Changing a Minibinder Against an Immunity Protein 35 Domain, Question by Question

What is the target? It is an Immunity protein 35 domain-containing protein from Hymenobacter, and the sequence shown may be only one domain of it. Bacterial immunity proteins typically protect cells from toxins.

Target sequence: MLTKQEARRVAQTALAVIQEMPGNADLGLVLIGPLATESDLAWVFPFNTSEYVQTGNVGAMAVGVGPILVNRATGVPFVAPPMPLEHLLAQYAASNGEPYNWF

Where does the binder sit? The site combines loops and helix surfaces. One side runs from Y52 through G56, V58, M61 and V63. The other holds F78, the proline-rich stretch P81 to P84, then H87 and Q91. Much of it is nonpolar, but exposed backbone and the side chain of Q91 offer hydrogen bonds.

What is the first incumbent? It is a 93-residue minibinder that lays several strands and loops across this surface.

Starting binder sequence: MVLELDYEDYHFEFKAQKSTDFEGNEWLAIAVAVKRINGDPDDTLHLLLFINMDTGDLDEEEDGHLFPDSTIELTEEEYDFVVDKAYELYEQQ

In silico complex, binder last:
């Protein structure tokens, strides 16, 4: 089972990949560290732009992506769509933490 | 879609985007940033609301799970204002 610290390193690597995607070059994406959540199957790492987190400027907010989940057993990262967290965790659990084409 | 306006002592900014979950449910995700009009711009209350596009049911993320803490606490009237604006955005979809 991954520790929170191990899972955070995986999430930071996944975030760097997201940062390099087309259209994201000008974004300063950061994990929102104090808000990392443990669930039964995954660690949940919310993220957004540094500008939004620091300033609250909604225009800077990345709304089209949800948190990064890191499977506690496998370490496989997944970038969730924006959806209620309880629904996300229930659907993630229903797939037994093995969702199709998640990342 | 961005909506911004003042209400009472606060400036509100809303941003909405549609999303589809893994079961095919469509959600309107509504991010709200609340700041005091004449206060510390770094003290921002962040809210994230979801309206189910099919049922109109509202779901709100709990404080502190997805966003940094703030000293701002909305009254029931101010929160009702936020919900009313979220439904206006929902009706415009």
């Amino acid at each position: 089972m991954l520790t929170k610290q191990e899972a955070r390193r995986v999430a930071q690597t996944a975030l760097a990949v997201i940062q390099e995607m087309p259209g994201n070059a000008d974004l300063g994406l950061v994990l929102i560290g104090p808000l990392a959540t443990e669930s039964d199957l995954a660690w949940v790492f919310p993220f957004n732009t540094s500008e939004y987190v620091q300033t609250g400027n909604v225009g800077a907010m990345a709304v089209g992506v949800g948190p990064i989940l890191v499977n506690r057993a496998t370490g496989v990262p997944f970038v969730a769509p924006p959806m209620p967290l309880e629904h996300l965790l229930a659907q993630y659990a229903a797939s037994n933490g093995e969702p199709y084409n998640w990342f | 879609m961005v909506l911004e306006l003042d209400y009472e002592d606060y400036h509100f900014e809303f941003k909405a985007q549609k999303s589809t979950d893994f079961e095919g449910n469509e959600w309107l995700a509504i991010a709200v940033a609340v700041k005091r009009i004449n206060g510390d711009p770094d003290d921002t209350l962040h809210l994230l609301l979801f309206i189910n596009m099919d049922t109109g049911d509202l779901d709100e993320e709990e404080d502190g799970h997805l966003f940094p803490d703030s000293t701002i606490e909305l009254t029931e009237e101010e929160y009702d204002f936020v919900v009313d604006k979220a439904y206006e955005l929902y009706e415009q979809q």

How far can the answers be trusted? Every structure and every verdict here is computed, and no laboratory measurement of binding supports any of them. Each mutant is compared with the incumbent of the moment, and its replacements are judged together.

1. What happens to the incumbent when T20D + D42E places an acid on strand 2 and lengthens another in a loop?

Result: T20D + D42E is neither favored nor disfavored by the calculation, so the incumbent stays. T20 only grazes the target's P81, and D20 does the same. Position 42 has no lasting target contact with either acid. Both sites probably lie too far out for such modest changes to matter.

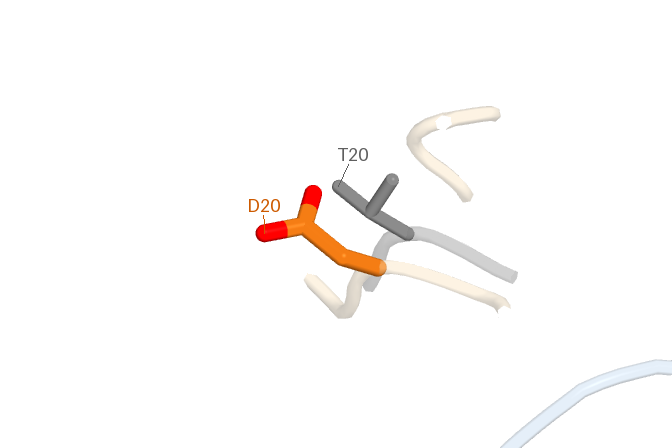
Close-up of T20D, with the old side chain gray and the new one orange; target residues are blue in these views, but none is close enough to be drawn here. The close-ups each come from a single predicted structure, whose polar contacts are dashed; a bond that most other predictions lack is treated as absent in the text.

2. Can A29P on strand 3 join H46Y on strand 4?

Result: The calculation is indifferent to A29P + H46Y, and the incumbent is kept. A29 lightly meets V63 and P82 of the target, while P29 rests on both more firmly. H46 hydrogen-bonds to Y52 and touches Y52 and G56; Y46 keeps both neighbors but bonds to the backbone of G56 instead. The binder's W27 also reaches M83. Aromatic, polar side chains seem interchangeable at position 46, one hydrogen bond replacing another.

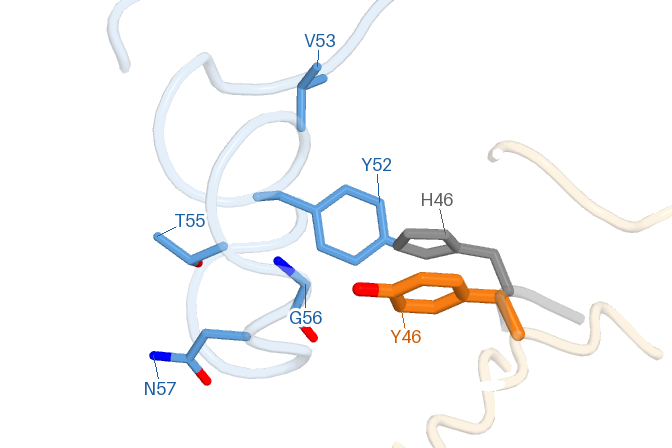
Close-up of H46Y, with target residues Y52, V53, T55, G56 and N57.

3. How does the loop after strand 2 respond to F22P + E23K?

Result: F22P + E23K is disfavored by the calculation, and the incumbent remains. F22 lies against F78, P81 and Q91 of the target, and its backbone hydrogen-bonds to Q91. E23 also touches Q91. The mutant's placement is too uncertain for its new contacts to be read. A likely factor is that proline offers much less nonpolar surface than phenylalanine, though the pair leaves E23K's share unknown.

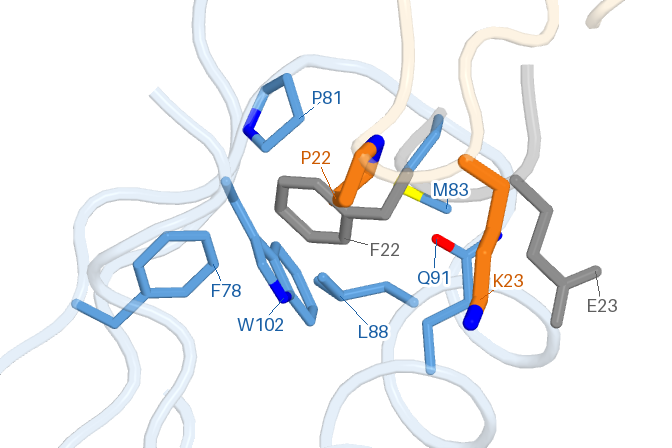
Close-up of F22P and E23K, with target residues F78, P81, M83, L88, Q91 and W102.

4. What if E23K is paired instead with F50M on strand 4?

Result: The calculation disfavors E23K + F50M, so the incumbent carries on. Before the change, E23 touches the target's Q91, and F50 covers P82, M83 and P84. Afterward the model gives no dependable position for either new side chain. Methionine is nonpolar but has no aromatic ring to set against the prolines, which may be part of the cost; E23K could contribute as well.

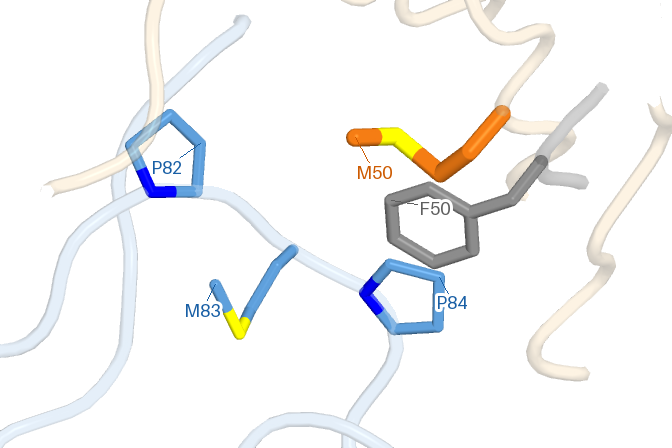
Close-up of F50M, with target residues P82, M83 and P84.

5. Does Q17V + F22Y, one replacement on strand 2 and one in the next loop, alter the balance?

Result: Q17V + F22Y comes out level, and the incumbent holds its place. Q17 touches V63 and hydrogen-bonds to the backbone of G64; V17 keeps only the V63 contact. Y22 stays on F78 and P81, gives up Q91 for Y100, and hydrogen-bonds to the backbone of V79. New contacts at position 22 may offset the polar ones lost, since tyrosine is both aromatic and polar.

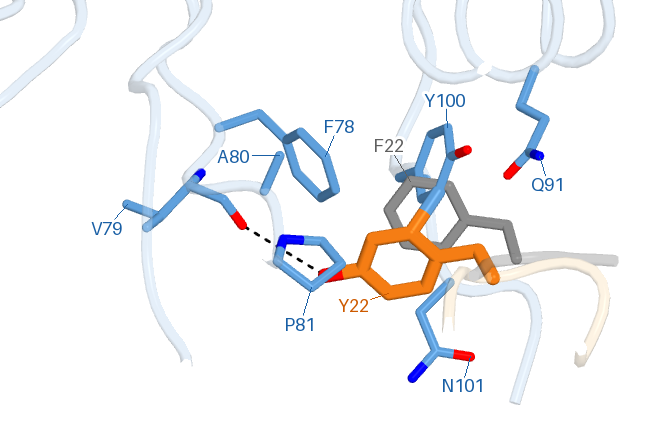
Close-up of F22Y, with target residues F78, V79, A80, P81, Q91, Y100 and N101.

6. Are larger or differently shaped nonpolar side chains accepted in A33I + F50L, on strands 3 and 4?

Result: A33I + F50L is disfavored by the calculation and is not carried forward. A33 makes only light contact with G56 and V58, while F50 sits on P82, M83 and P84. The mutant has no trustworthy pose to compare with these. Leucine keeps the nonpolar character of position 50 but loses the aromatic ring, a plausible reason, although A33I may share the blame.

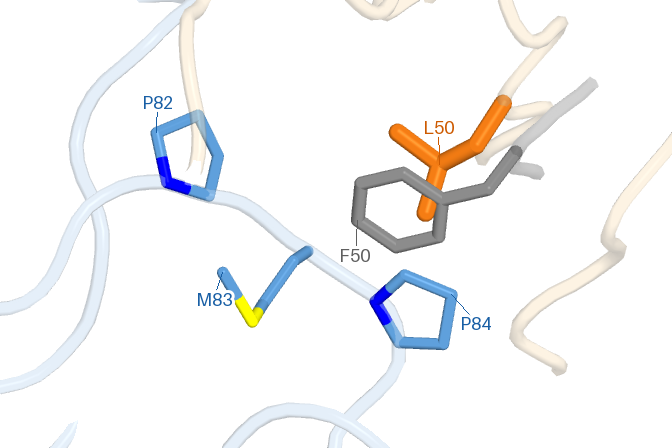
Close-up of F50L, with target residues P82, M83 and P84.

7. What do two rings on strand 2 do, in Q17Y + S19H?

Result: No clear preference emerges for Q17Y + S19H, so the incumbent is unchanged. Y17 loses the hydrogen bond Q17 makes to the backbone of G64, but touches M61, V63 and P82. H19 loses S19's hydrogen bond to the backbone of P82, but covers P81 and P82. K15 gains a hydrogen bond to the backbone of V58 and contact with M61, while D21 loses its contact with Q91 and H46 its hydrogen bond to Y52. The added ring surface may roughly pay for the lost polar contacts.

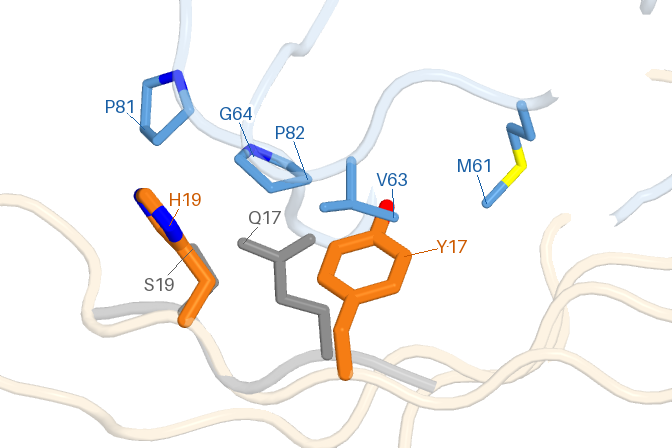
Close-up of Q17Y and S19H, with target residues M61, V63, G64, P81 and P82.

8. How does A33T + F50M fare on the same two strands as A33I + F50L?

Result: The calculation disfavors A33T + F50M, and the incumbent survives. A33's light touch on G56 and V58 and F50's broad contact with P82, M83 and P84 are the interactions at stake. None can be traced in the mutant, whose pose is unreliable. Losing the ring at position 50 again fits the result, but the pair does not separate it from the effect of a polar threonine at 33.

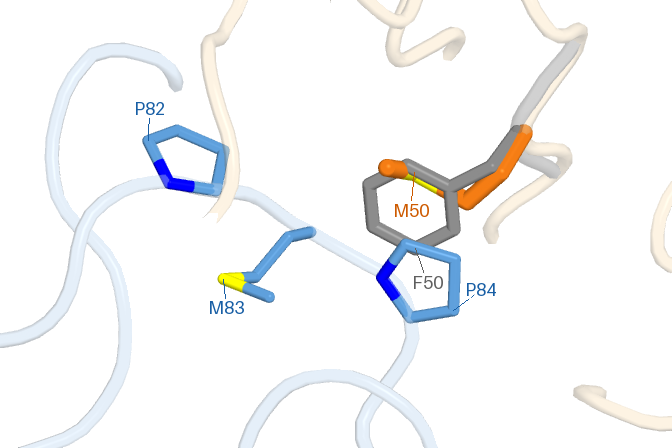
Close-up of F50M, laid onto the earlier design's pose, with target residues P82, M83 and P84.

9. Can position 50 carry a charge, as in F50R + L66A, where the second replacement trims a loop residue?

Result: F50R + L66A is disfavored by the calculation; the incumbent stays. F50 covers P82, M83 and P84, and L66 touches P46 on the target. No reliable contacts can be assigned to R50 or A66. Arginine's positive charge probably suits this nonpolar patch poorly, though the smaller side chain at 66 may also cost something.

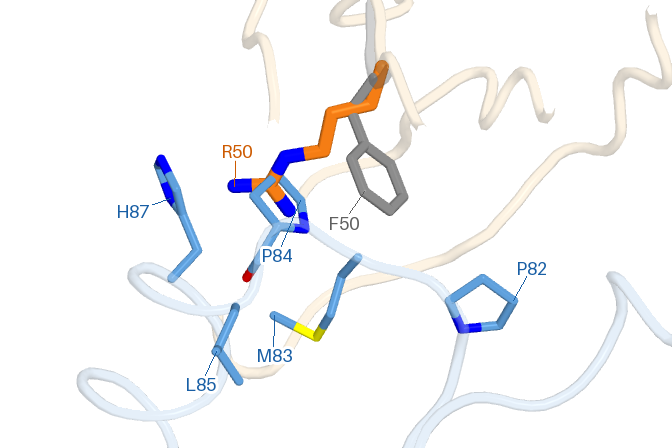
Close-up of F50R, laid onto the earlier design's pose, with target residues P82, M83, P84, L85 and H87.

10. What follows from two small trims, S19A on strand 2 and E61D in a loop?

Result: S19A + E61D is disfavored by the calculation, so neither is adopted. S19 hydrogen-bonds to the backbone of P82 and touches that residue. E61 rests on P84 and hydrogen-bonds to the backbone of L85. The mutant's contacts cannot be read with confidence. Alanine cannot make the serine's side-chain hydrogen bond, and aspartate is shorter than glutamate; either loss could matter, and the pair does not say which.

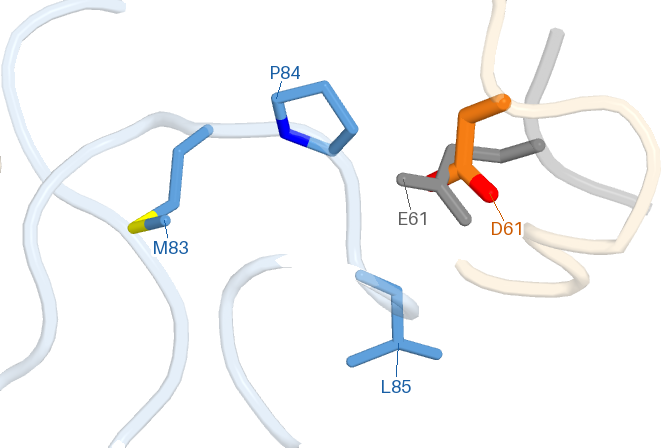
Close-up of E61D, with target residues M83, P84 and L85.

11. What if two acids give way to nonpolar or aromatic side chains, in E23L + D59Y?

Result: E23L + D59Y is strongly favored by the calculation and becomes the new incumbent. E23 touches only Q91, whereas L23 reaches both Q91 and W102. D59 meets P84; Y59 meets P84 and H87. Elsewhere, F22 gains F103, W27 gains M83 and A33 settles on V58, while H46 loses its contact and hydrogen bond with Y52. Swapping negative charge for nonpolar or aromatic surface seems to suit this area, but the two replacements are not tested apart.

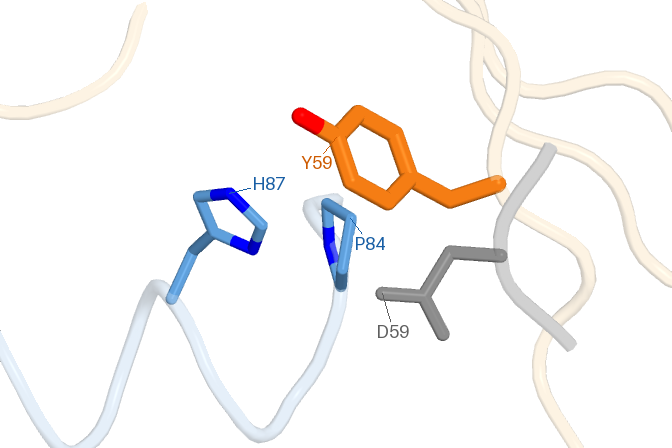
Close-up of D59Y, with target residues P84 and H87.

12. Does the new incumbent accept N25E on strand 3 with F67Y in a loop?

Result: The calculation disfavors N25E + F67Y, and the incumbent is retained. N25 merely grazes Q91, and E25 finds no lasting partner. F67 lies on Y52 and G56; Y67 keeps G56 and adds hydrogen bonds to the backbone of Y52, V53 and G56. L23 loses W102. These contacts do not fully explain the verdict, because position 67 appears to gain more than it gives up.

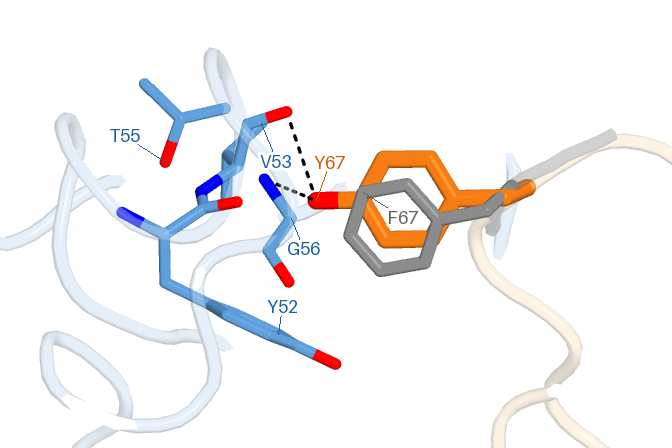
Close-up of F67Y, with target residues Y52, V53, T55 and G56.

13. What happens when F50M is combined with E61Y?

Result: F50M + E61Y is strongly disfavored by the calculation, leaving the incumbent in place. In the incumbent, F50 covers P82, M83 and P84, and E61 hydrogen-bonds to the backbone of L85. The mutant's pose is too doubtful to show what replaces them. Loss of the ring at 50 and of the acid at 61 are both plausible causes, and the verdict belongs to the pair.

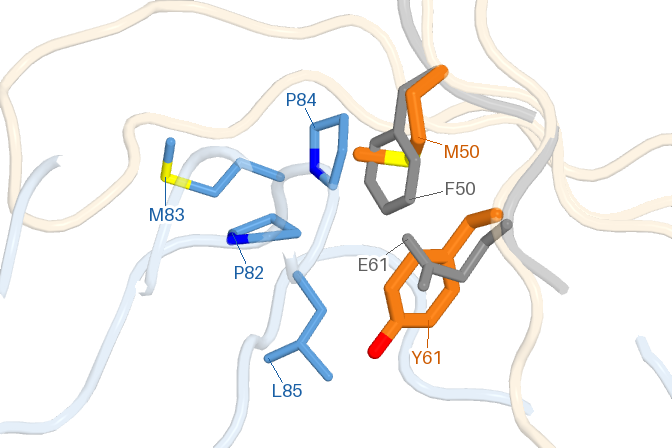
Close-up of E61Y and F50M, laid onto the earlier design's pose, with target residues P82, M83, P84 and L85.

14. Is there room on strand 3 for A31Y + A33L?

Result: A31Y + A33L is disfavored by the calculation, and the incumbent continues. A31 touches M61, and Y31 adds V63. A33 sits on V58, but L33 moves to G56. K15 loses its hydrogen bond to the backbone of G59. F22 loses F103, though its backbone now hydrogen-bonds to Q91. The larger side chains may disturb a close fit, since the gains at 31 come with losses nearby.

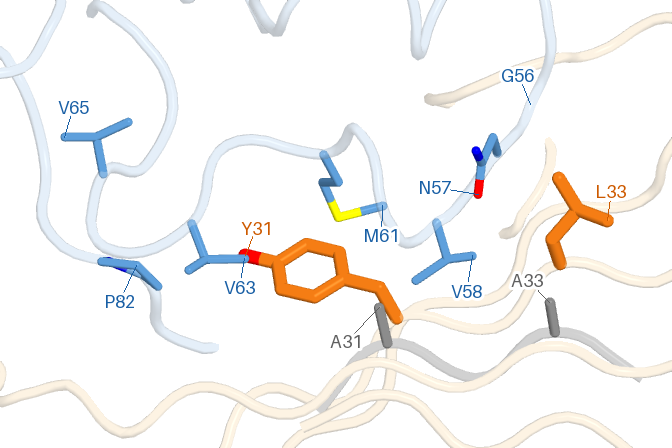
Close-up of A31Y and A33L, with target residues G56, N57, V58, M61, V63, V65 and P82.

15. What does E13Q on strand 2 do alongside F22L in the loop?

Result: E13Q + F22L is favored by the calculation and becomes the incumbent. E13 rests on V58, while Q13 only skims N57 and V58. F22 touches F78, Q91, P99, W102 and F103; L22 keeps all of these but W102, and its backbone hydrogen-bonds to Q91. Leucine preserves the nonpolar character this pocket seems to want. Whether removing the charge at 13 helps is not isolated.

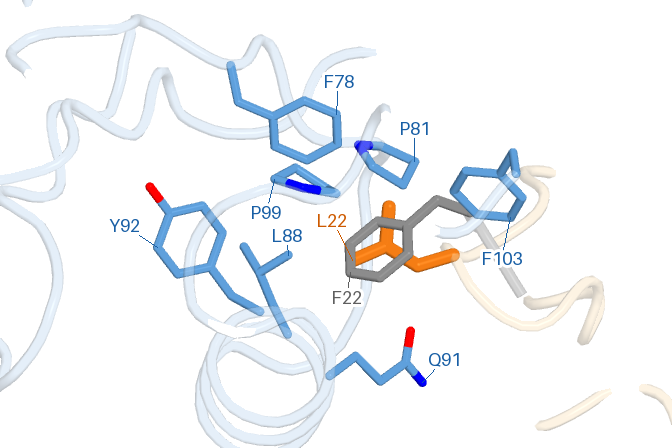
Close-up of F22L, with target residues F78, P81, L88, Q91, Y92, P99 and F103.

16. Can D21L + E61W extend the exchange of acids for nonpolar or aromatic groups?

Result: D21L + E61W is strongly disfavored by the calculation, so the incumbent is untouched. D21 lies against M83 and Q91 and hydrogen-bonds to Q91. E61 touches L85 and hydrogen-bonds to its backbone. Neither new side chain has a dependable position. Leucine has no polar group with which to replace the bond to Q91, a likely part of the penalty, with E61W's part unresolved.

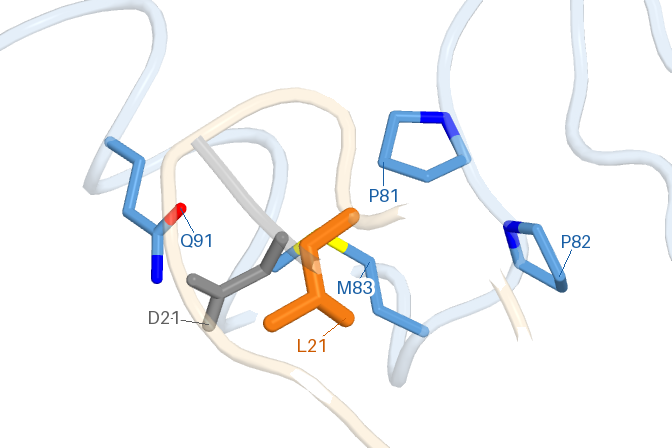
Close-up of D21L, laid onto the earlier design's pose, with target residues P81, P82, M83 and Q91.

17. What do V2Y on strand 1 and A16S on strand 2 bring?

Result: V2Y + A16S is favored by the calculation, and this mutant is the next incumbent. V2 only brushes G59, whereas Y2 makes firm contact with it. Position 16 touches V63 lightly before and after. L22 also gains P81 and W102. Tyrosine's greater size offers a simple reason for the contact at G59, though A16S cannot be ruled out as a contributor.

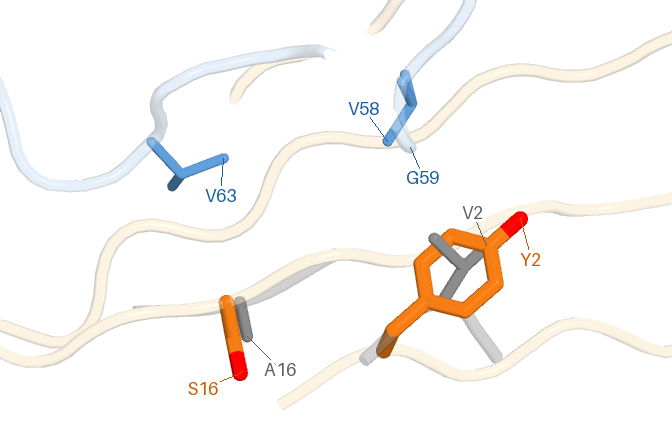
Close-up of V2Y and A16S, with target residues V58, G59 and V63.

18. Does charge near the edge matter, in N52D on strand 4 with H65R in a loop?

Result: N52D + H65R leaves the calculation undecided, and the incumbent stays. Position 52 has no lasting target contact either way, and position 65 only skims L35 with either side chain. H46 gains a hydrogen bond to the backbone of G56, while Y2 loses G59. With so little contact at the replaced positions, a small effect is unsurprising.

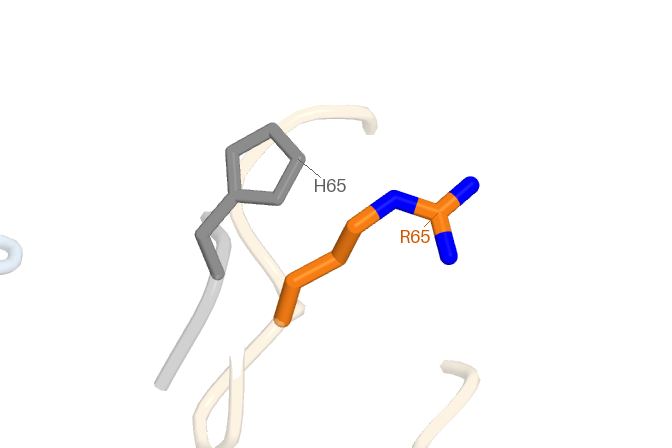
Close-up of H65R, with no target residue close enough to be drawn.

19. What if K15F on strand 2 is joined by E61M in the loop?

Result: K15F + E61M is strongly disfavored by the calculation, and the incumbent is kept. K15 touches V58 and V63 and hydrogen-bonds to the backbone of G59 and M61; F15 keeps only the two valines. E61 hydrogen-bonds to the backbone of L85, which M61 of the binder merely touches. Q17 gains a hydrogen bond to the backbone of G64, L23's backbone bonds to Q91, and H46 regains Y52. Against that, Q17 loses its packing on G64, W27 loses M83 and F67 loses G56. Neither new side chain can make the lost hydrogen bonds, which probably weighs heavily.

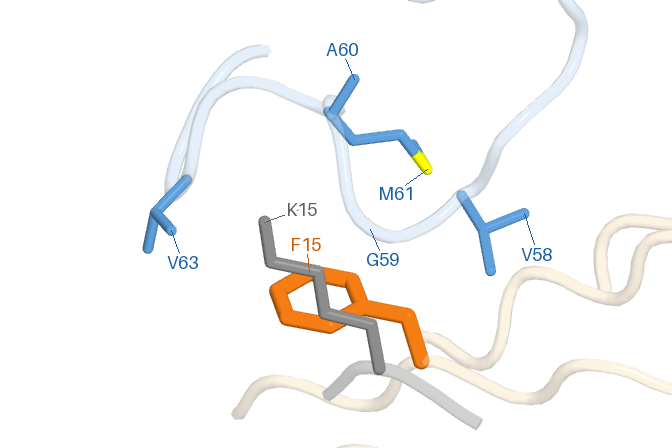
Close-up of K15F, with target residues V58, G59, A60, M61 and V63.

Which design is the overall best? It is the mutant from question 17, which differs from the start by V2Y + E13Q + A16S + F22L + E23L + D59Y. The calculation strongly favors it over the starting design.

Best binder sequence: MYLELDYEDYHFQFKSQKSTDLLGNEWLAIAVAVKRINGDPDDTLHLLLFINMDTGDLYEEEDGHLFPDSTIELTEEEYDFVVDKAYELYEQQ

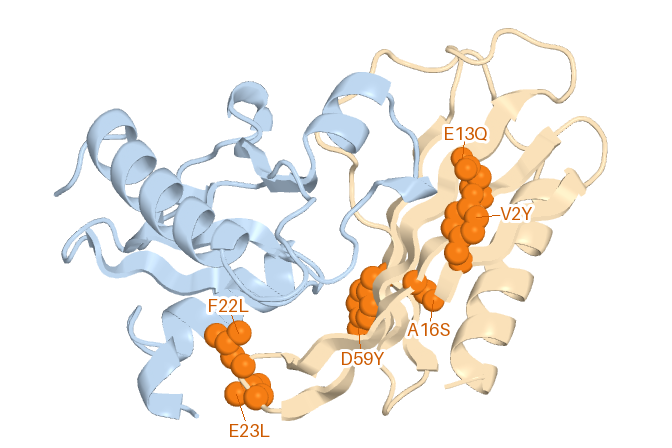
The whole final complex, with the target pale blue, the binder pale orange, and the side chains that differ from the start shown as orange spheres.

What does this target want from a binder? On the patch formed by P82, M83 and P84, the predictions favor an aromatic side chain at position 50. Methionine, leucine and arginine there all appear in disfavored mutants, though always with a partner replacement. Beside it, Y59 meets P84 and H87 and belongs to a strongly favored pair.

Around F78, Q91, W102 and F103, the predictions favor nonpolar bulk at positions 22 and 23. Leucine at each arrives in a favored pair, and tyrosine at 22 is tolerated alongside Q17V. Proline at 22 and lysine at 23 are best avoided, though neither is tested alone.

Which polar groups are worth keeping? The predictions favor K15 for the backbone of G59 and M61, D21 for Q91, and E61 for the backbone of L85. Aspartate, tyrosine, tryptophan and methionine at 61 all fall in disfavored pairs, which makes glutamate the safest choice there. Removing acids is therefore no general rule: it accompanies gains at 23 and 59, but losses at 21 and 61. At 19, serine or histidine looks acceptable and alanine doubtful.

Where is size a risk or a help? A33 sits close to V58, and isoleucine, threonine and leucine there all occur in disfavored pairs, so a small side chain is the cautious choice. At the edge, tyrosine at 2 can cover G59. Positions 17 and 46 tolerate the changes tried, while 20, 42, 52 and 65 touch the target too little to offer much. Because every mutant carries two replacements, testing them singly would be the clearest way to sharpen these lessons.